Nanobody design against an Actinomycetes carrier domain-containing protein

Target sequence: MNTVDEFVELVSDELGLPLAPDDLRLTFDQLPGWNSVQLLTLMVALERSTARRVRMTDVLTATSLYEIYALVSDSEAAPLPRRAER

Starting nanobody, numbered sequentially along the chain: QVQLVESGGGLVQAGGSLRLSCAASGRIFSNTVLAWFRRAPGKEREFVAAIIVSDGSTYYTDSVKGRFTISRDHAKNTVSLQMNSLRPEDTAVYYCAAIYDEDDPSRYKVSWGQGTRVTVSA

In silico complex, binder last:
């Protein structure tokens, strides 16, 4: 089963964006058409589709769609390492 | 750039009501999302409600639908959360947030207020 393709399809359908799997690793500042309204739309769709398994504050701290995909795909809810800060 | 100050928190009995307000200062652009999050003791901050500035669309987490109402007063640049039928599980620090794009295109930012405490007693 290919969960990456399923995630790309979900995001593409919800946001109306033509996405390829390679786009998942772009940071949001490199992803054309991405903005705060699309982030909210995705957050709401994920809350519905994951039955609250994904925490929305983790989604807000993500810098790419791949980080959001990792949150969705991880059955133990272990977050991916974030970029070093501070 | 956007600064947020929450008010209206306090102690209330279960079944009661409370209205939170959030004053936003700075420019609010049409692509801004204004939201409420909350952090219960020992838990992570969770989404509660949001309103899209441009068209007034609202969103709620399932546990508050039908009990909480988010609204915006455009003239006073405030966002409010009317909380009805409060339960002890609603006890948390409530945060106002603005999710917006800066002038650097394709990046969003989140500005947080300092929070207002709500305690719902049985």
């Amino acid at each position: 089963m290919n969960t990456v393709d399923e995630f790309v399809e979900l995001v593409s359908d919800e946001l109306g964006l033509p996405l390829a799997p390679d786009d998942l690793r772009l940071t949001f500042d490199q992803l054309p058409g991405w903005n705060s309204v699309q982030l909210l739309t995705l957050m709401v769709a994920l809350e519905r589709s994951t039955a609250r398994r994904v925490r929305m504050t983790d989604v807000l701290t993500a810098t790419s769609l791949y980080e959001i995909y990792a949150l969705v795909s991880d059955s133990e809810a272990a977050p991916l390492p974030r970029r070093a800060e501070r | 750039q956007v600064q947020l100050v929450e008010s209206g928190g306090g102690l209330v009995q279960a079944g009661g009501s409370l209205r939170l307000s959030c004053a936003a200062s700075g420019r609010i652009f049409s692509n801004t999302v204004l939201a409420w999050f909350r952090r219960a003791p020992g838990k992570e901050r969770e989404f509660v409600a949001a309103i899209i500035v441009s068209d007034g669309s609202t969103y709620y987490t399932d546990s508050v639908k039908g009990r909480f109402t988010i609204s915006r007063d455009h003239a006073k640049n405030t966002v409010s959360l009317q909380m009805n039928s409060l339960r002890p599980e609603d006890t948390a620090v409530y945060y106002c947030a603005a999710i917006y794009d800066e002038d650097d295109p394709s990046r969003y930012k989140v500005s947080w207020g300092q929070g207002t405490r709500v305690t719902v007693s049985a």

All structures and shifts in binding described here are computed predictions, and none has been confirmed by measurement.

1. The binder's Y108, in CDR3, rests against target F28, W34, S36 and L39. Does Y108Q improve predicted binding? Yes, and this design becomes the incumbent, the best so far. Q108 still touches target W34 and L39 and adds a hydrogen bond to W34, while binder D101 gains one to target S36. A slimmer, polar side chain probably suits this partly polar pocket.

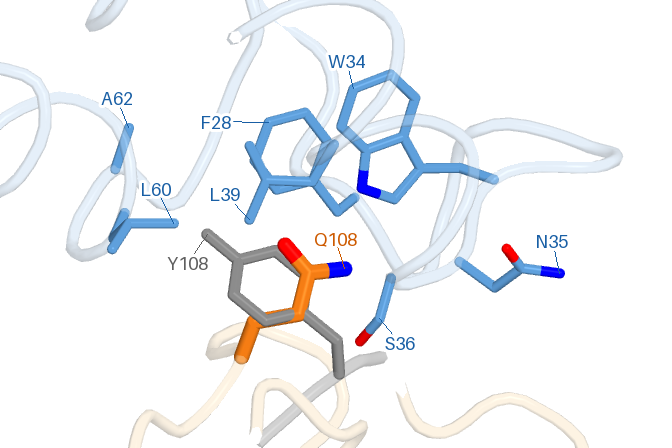
Y108Q, old side chain in gray and new in orange, with target residues including F28, W34, S36 and L39 in blue. Dashes in these pictures mark polar contacts in a single prediction; the discussion ignores those that don't recur across predictions.

2. V33 in CDR1 touches target S36, V37 and L40, and Q108 hydrogen-bonds to target W34. What's the verdict on V33M with Q108L? Unfavorable: far weaker predicted binding. The binder has no reliable placement. Leucine cannot make the side-chain hydrogen bond and methionine may crowd the helix, but neither change can be singled out.

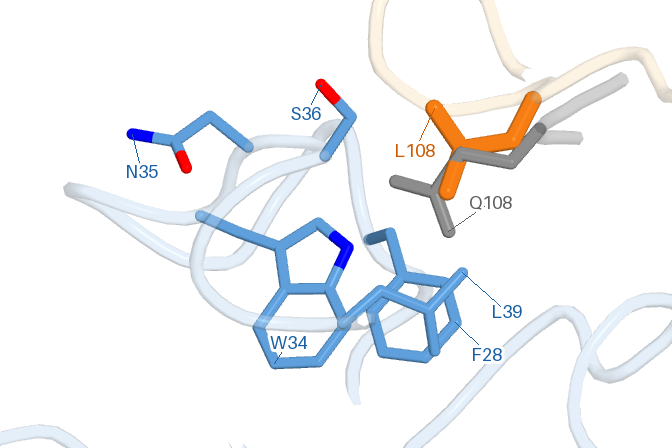
Q108L with target F28, W34, N35, S36 and L39.

3. S106 in CDR3 only grazes target D29. Would ordering S106E give a better binder than the incumbent? No, a worse one is predicted. E106 finds no lasting partner, perhaps because its negative charge is repelled by D29.

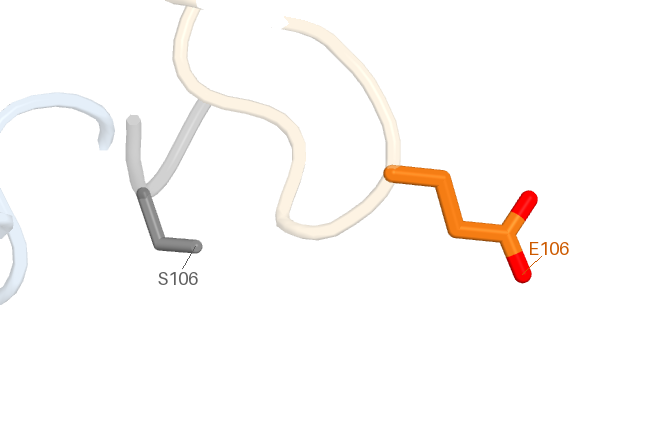
S106E, with the old binder laid onto the new pose.

4. V110 in CDR3 just reaches target L60. Does V110F improve binding? No, it is predicted to make binding worse. The ring does settle against L60, and binder T61 gains a hydrogen bond to target R52, but binder D101 loses one to target S36. The extra bulk may shift CDR3 away from a more valuable contact.

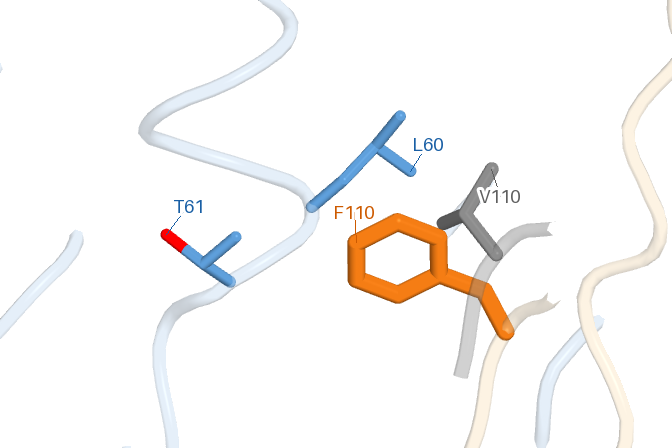
V110F beside target L60 and T61.

5. I52 in CDR2 lies against target V37 and L40, while D101 in CDR3 touches target N35 and hydrogen-bonds to S36. What's the verdict on I52K with D101T? Unfavorable: computed binding is much weaker. No dependable pose emerges. A charge on a hydrophobic patch and the loss of a carboxylate are both plausible causes.

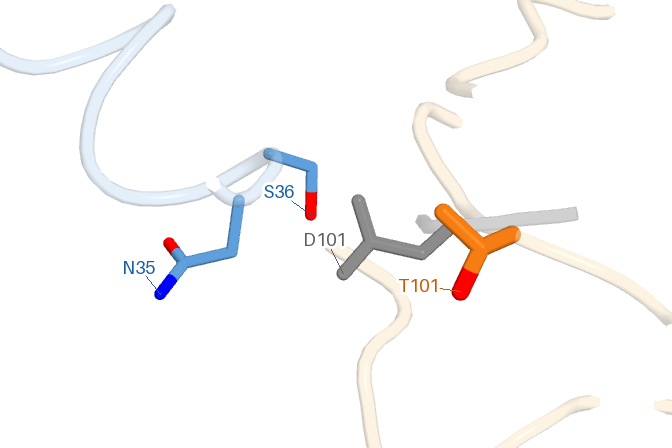
D101T beside target N35 and S36.

6. The binder's D101 bonds to both the backbone and the side chain of target S36. Would D101L alone give a better binder? No, a far worse one is expected. Again the complex cannot be modelled confidently. Leucine's side chain accepts no hydrogen bonds, which suggests that aspartate's hold on S36 anchors the interface.

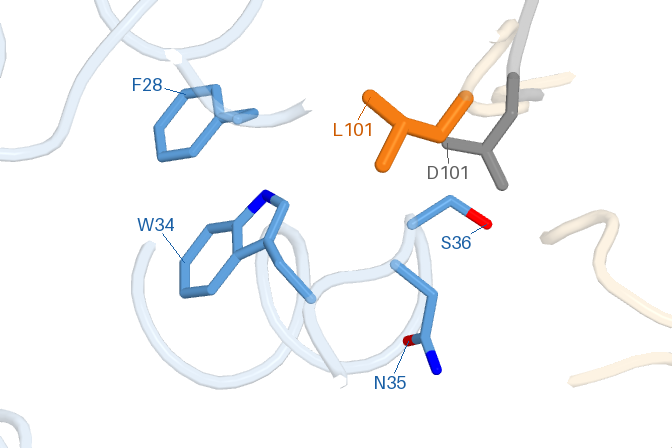
D101L with target F28, W34, N35 and S36.

7. N31 in CDR1 brushes target N35, S36 and V37. Does N31I improve binding? No, predicted binding worsens. I31 makes no stable contact. Binder T32 gains a hydrogen bond to target S36, but Q108 loses its bond to target W34 and binder W112 leaves target L60. A branched hydrophobic residue may unsettle this largely polar edge.

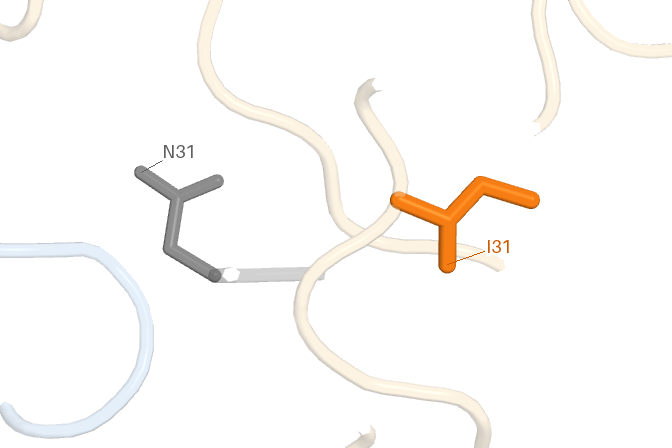
N31I, with the old binder superimposed on the new pose.

8. P105 in CDR3 lightly touches target D29. What's the verdict on P105S? Favorable: stronger predicted binding, so it joins Y108Q in the incumbent. S105 still only skims D29, but neighboring S106 now meets target T27 and T63, and binder T61 hydrogen-bonds to target R52. Removing proline's rigid ring probably lets the loop settle closer.

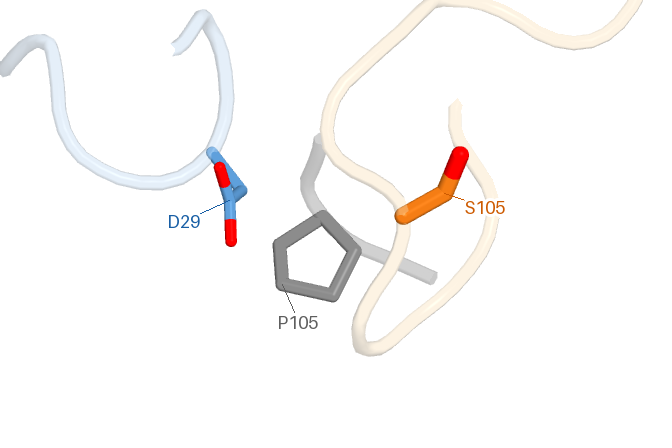
P105S beside target D29.

9. D104 in CDR3 has no lasting contact with the target. Would ordering D104G give a better binder? No, the prediction is a worse binder. Glycine makes no steady contact either. Binder S105 and R107 form hydrogen bonds to target D29, while S106 leaves target T27 and T63. Added flexibility may let the loop adopt a less useful shape here.

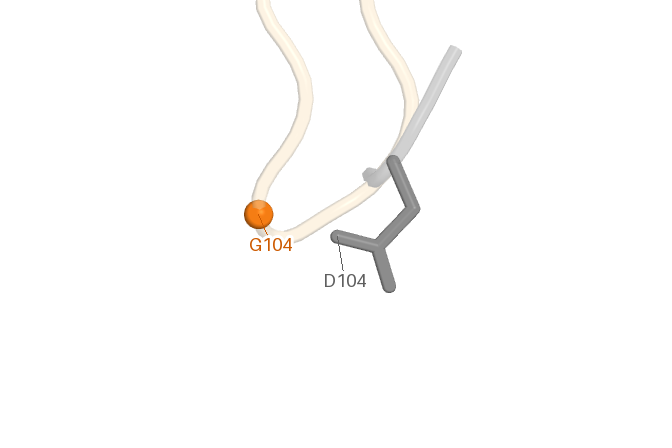
D104G, with the old binder laid onto the new pose.

10. R107 in CDR3 lies along target T61 and T63. Does R107S improve binding? No, modelled binding weakens. S107 merely grazes target D29, binder S106 loses target T27 and T63, and binder T61 loses its bond to target R52. Serine seems too short to brace the loop as arginine does.

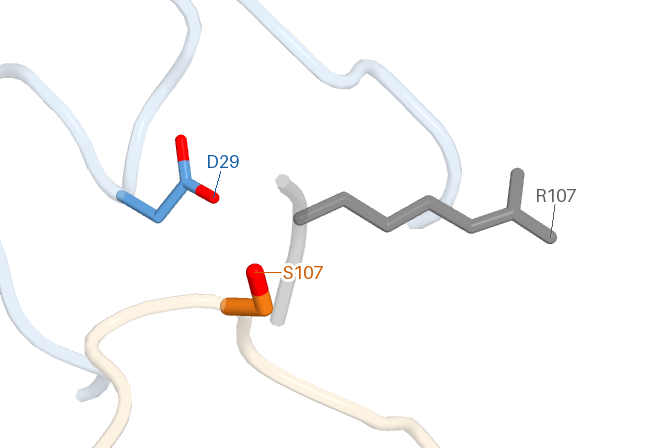
R107S near target D29, with the old binder overlaid on the new pose.

11. I99 in CDR3 presses on target L60. What's the verdict on I99L? Unfavorable: weaker predicted binding. L99 still meets L60 and Q108 gains packing with target W34, but the contacts gained in round 8 disappear. The two side chains are the same size, so isoleucine's branching near the backbone may help set the loop's shape.

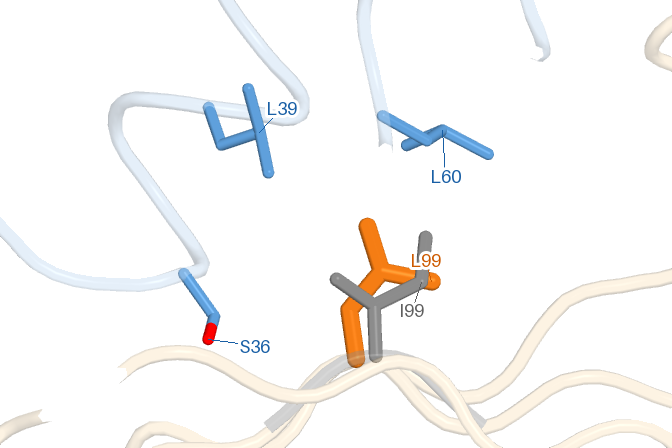
I99L with target S36, L39 and L60.

12. The binder's I99 and V110 both touch target L60. Would I99L with V110I give a better binder? No, a worse one is computed. Both new side chains reach L60, yet binder W112 loses it, I52 loses target L40, and D101 loses its backbone hydrogen bond to target S36. Repacking around L60 may disturb the wider fit, and V110I does not rescue I99L.

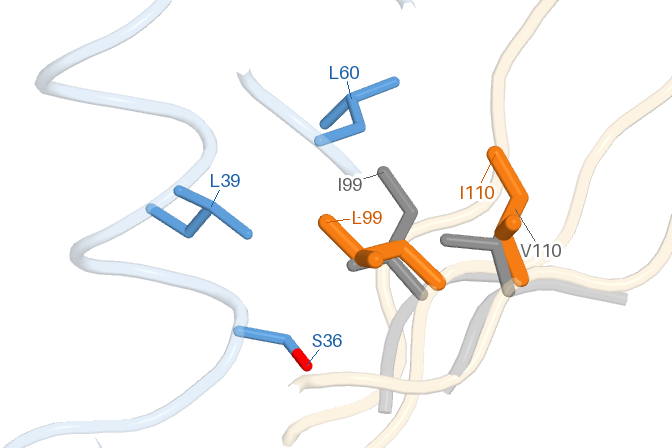
I99L and V110I with target S36, L39 and L60.

13. The incumbent's Q108 hydrogen-bonds to target W34 and S36 and touches L39. Does Q108W improve binding? No, it makes predicted binding far worse. W108 contacts target F28, L39 and L60 and bonds to the L60 backbone, but glutamine's bonds are gone. Framework F37 and F47 also lose target M43, and F47 loses V44. The large ring probably levers the framework off that helix.

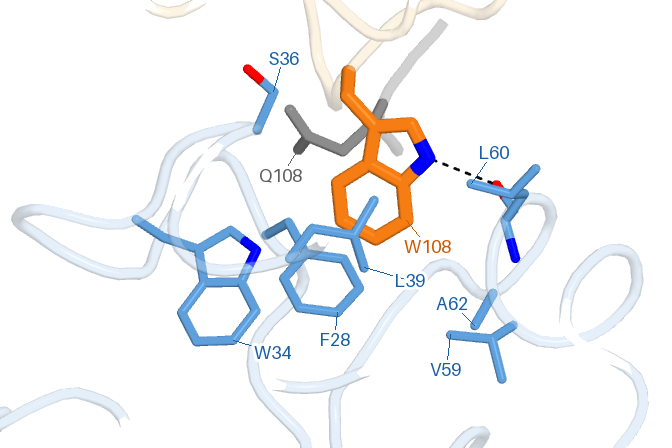
Q108W among target residues including F28, W34, L39 and L60.

14. In CDR3, I99 touches target L60 and D104 has no steady partner. What's the verdict on I99L with D104G? Unfavorable: weaker computed binding, as with each alone. L99 keeps L60 and binder F47 gains target L40, but S106 loses target T27 and D101 loses its backbone bond to target S36. Neither change appears to make up for the other.

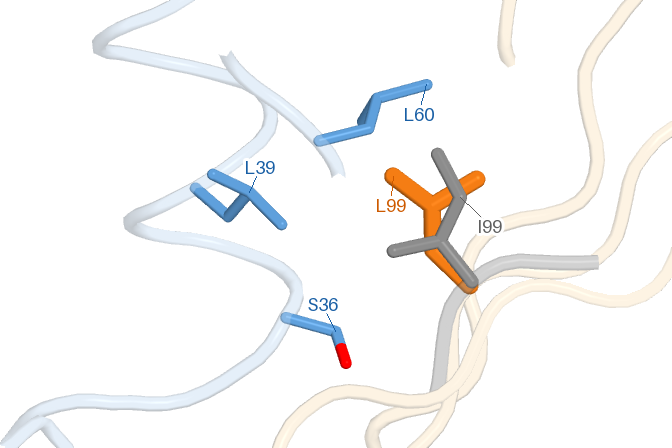
I99L beside target S36, L39 and L60.

15. The binder's N31 sits at the fringe of target N35, S36 and V37. Would ordering N31V give a better binder? No, a much worse one is predicted. V31 holds no contact, and binder T32 bonds to target S36, as in round 7. Binder I52, Y100 and D101 lose contacts with target L40, S36 and N35, respectively. Branched hydrophobic residues here seem to disturb the interface well beyond CDR1.

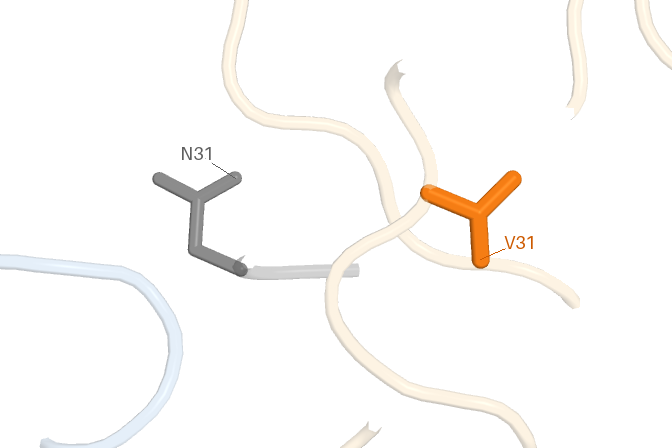
N31V, with the old binder superimposed on the new pose.

16. Neither S54 in CDR2 nor D104 in CDR3 steadily touches the target. Does S54G with D104G improve predicted binding? Yes, and both enter the incumbent. Neither glycine makes a lasting contact, though binder R107 gains a hydrogen bond to the backbone of target T61. Since D104G alone fares worse, the gain comes from S54G or from the pairing. The contacts do not explain which.

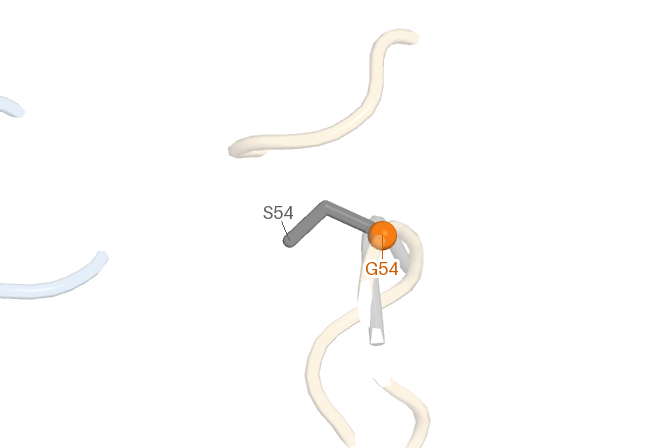
Close-up of S54G.

The best design carries S54G, D104G, P105S and Y108Q. It is predicted to bind far better than the starting nanobody, with moderate confidence in the modelled interface.

Final sequence: QVQLVESGGGLVQAGGSLRLSCAASGRIFSNTVLAWFRRAPGKEREFVAAIIVGDGSTYYTDSVKGRFTISRDHAKNTVSLQMNSLRPEDTAVYYCAAIYDEDGSSRQKVSWGQGTRVTVSA

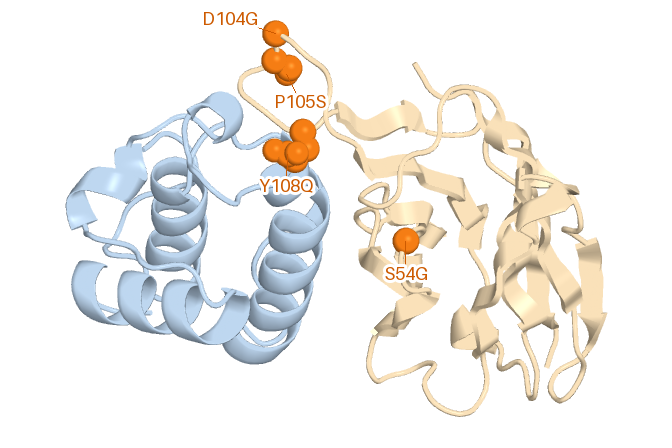
The whole final complex, with the target in pale blue, the binder in pale orange and side chains that differ from the start as orange spheres.

The predictions favor polar side chains facing target W34, N35 and S36: aspartate at binder position 101, glutamine at 108 and asparagine at 31. Around target L60 they favor the binder's existing hydrophobic set of I99, V110 and W112. Binder V33, F37, F47, I52 and Y59 cover the target helix bearing L40, M43 and V44 with aliphatic and aromatic side chains, although none is changed on its own. In CDR3, serines at 105 and 106 and arginine at 107 suit the surface near target T27, T61 and T63.

The changes to avoid, by the same predictions, are large rings at binder 108 or 110, branched hydrophobic residues at 31, leucine at 99 or 101, glutamate at 106 and serine at 107. Glycine at 104 is favored only alongside glycine at 54. A new local contact can cost more elsewhere than it adds, so each change is best judged across the whole interface.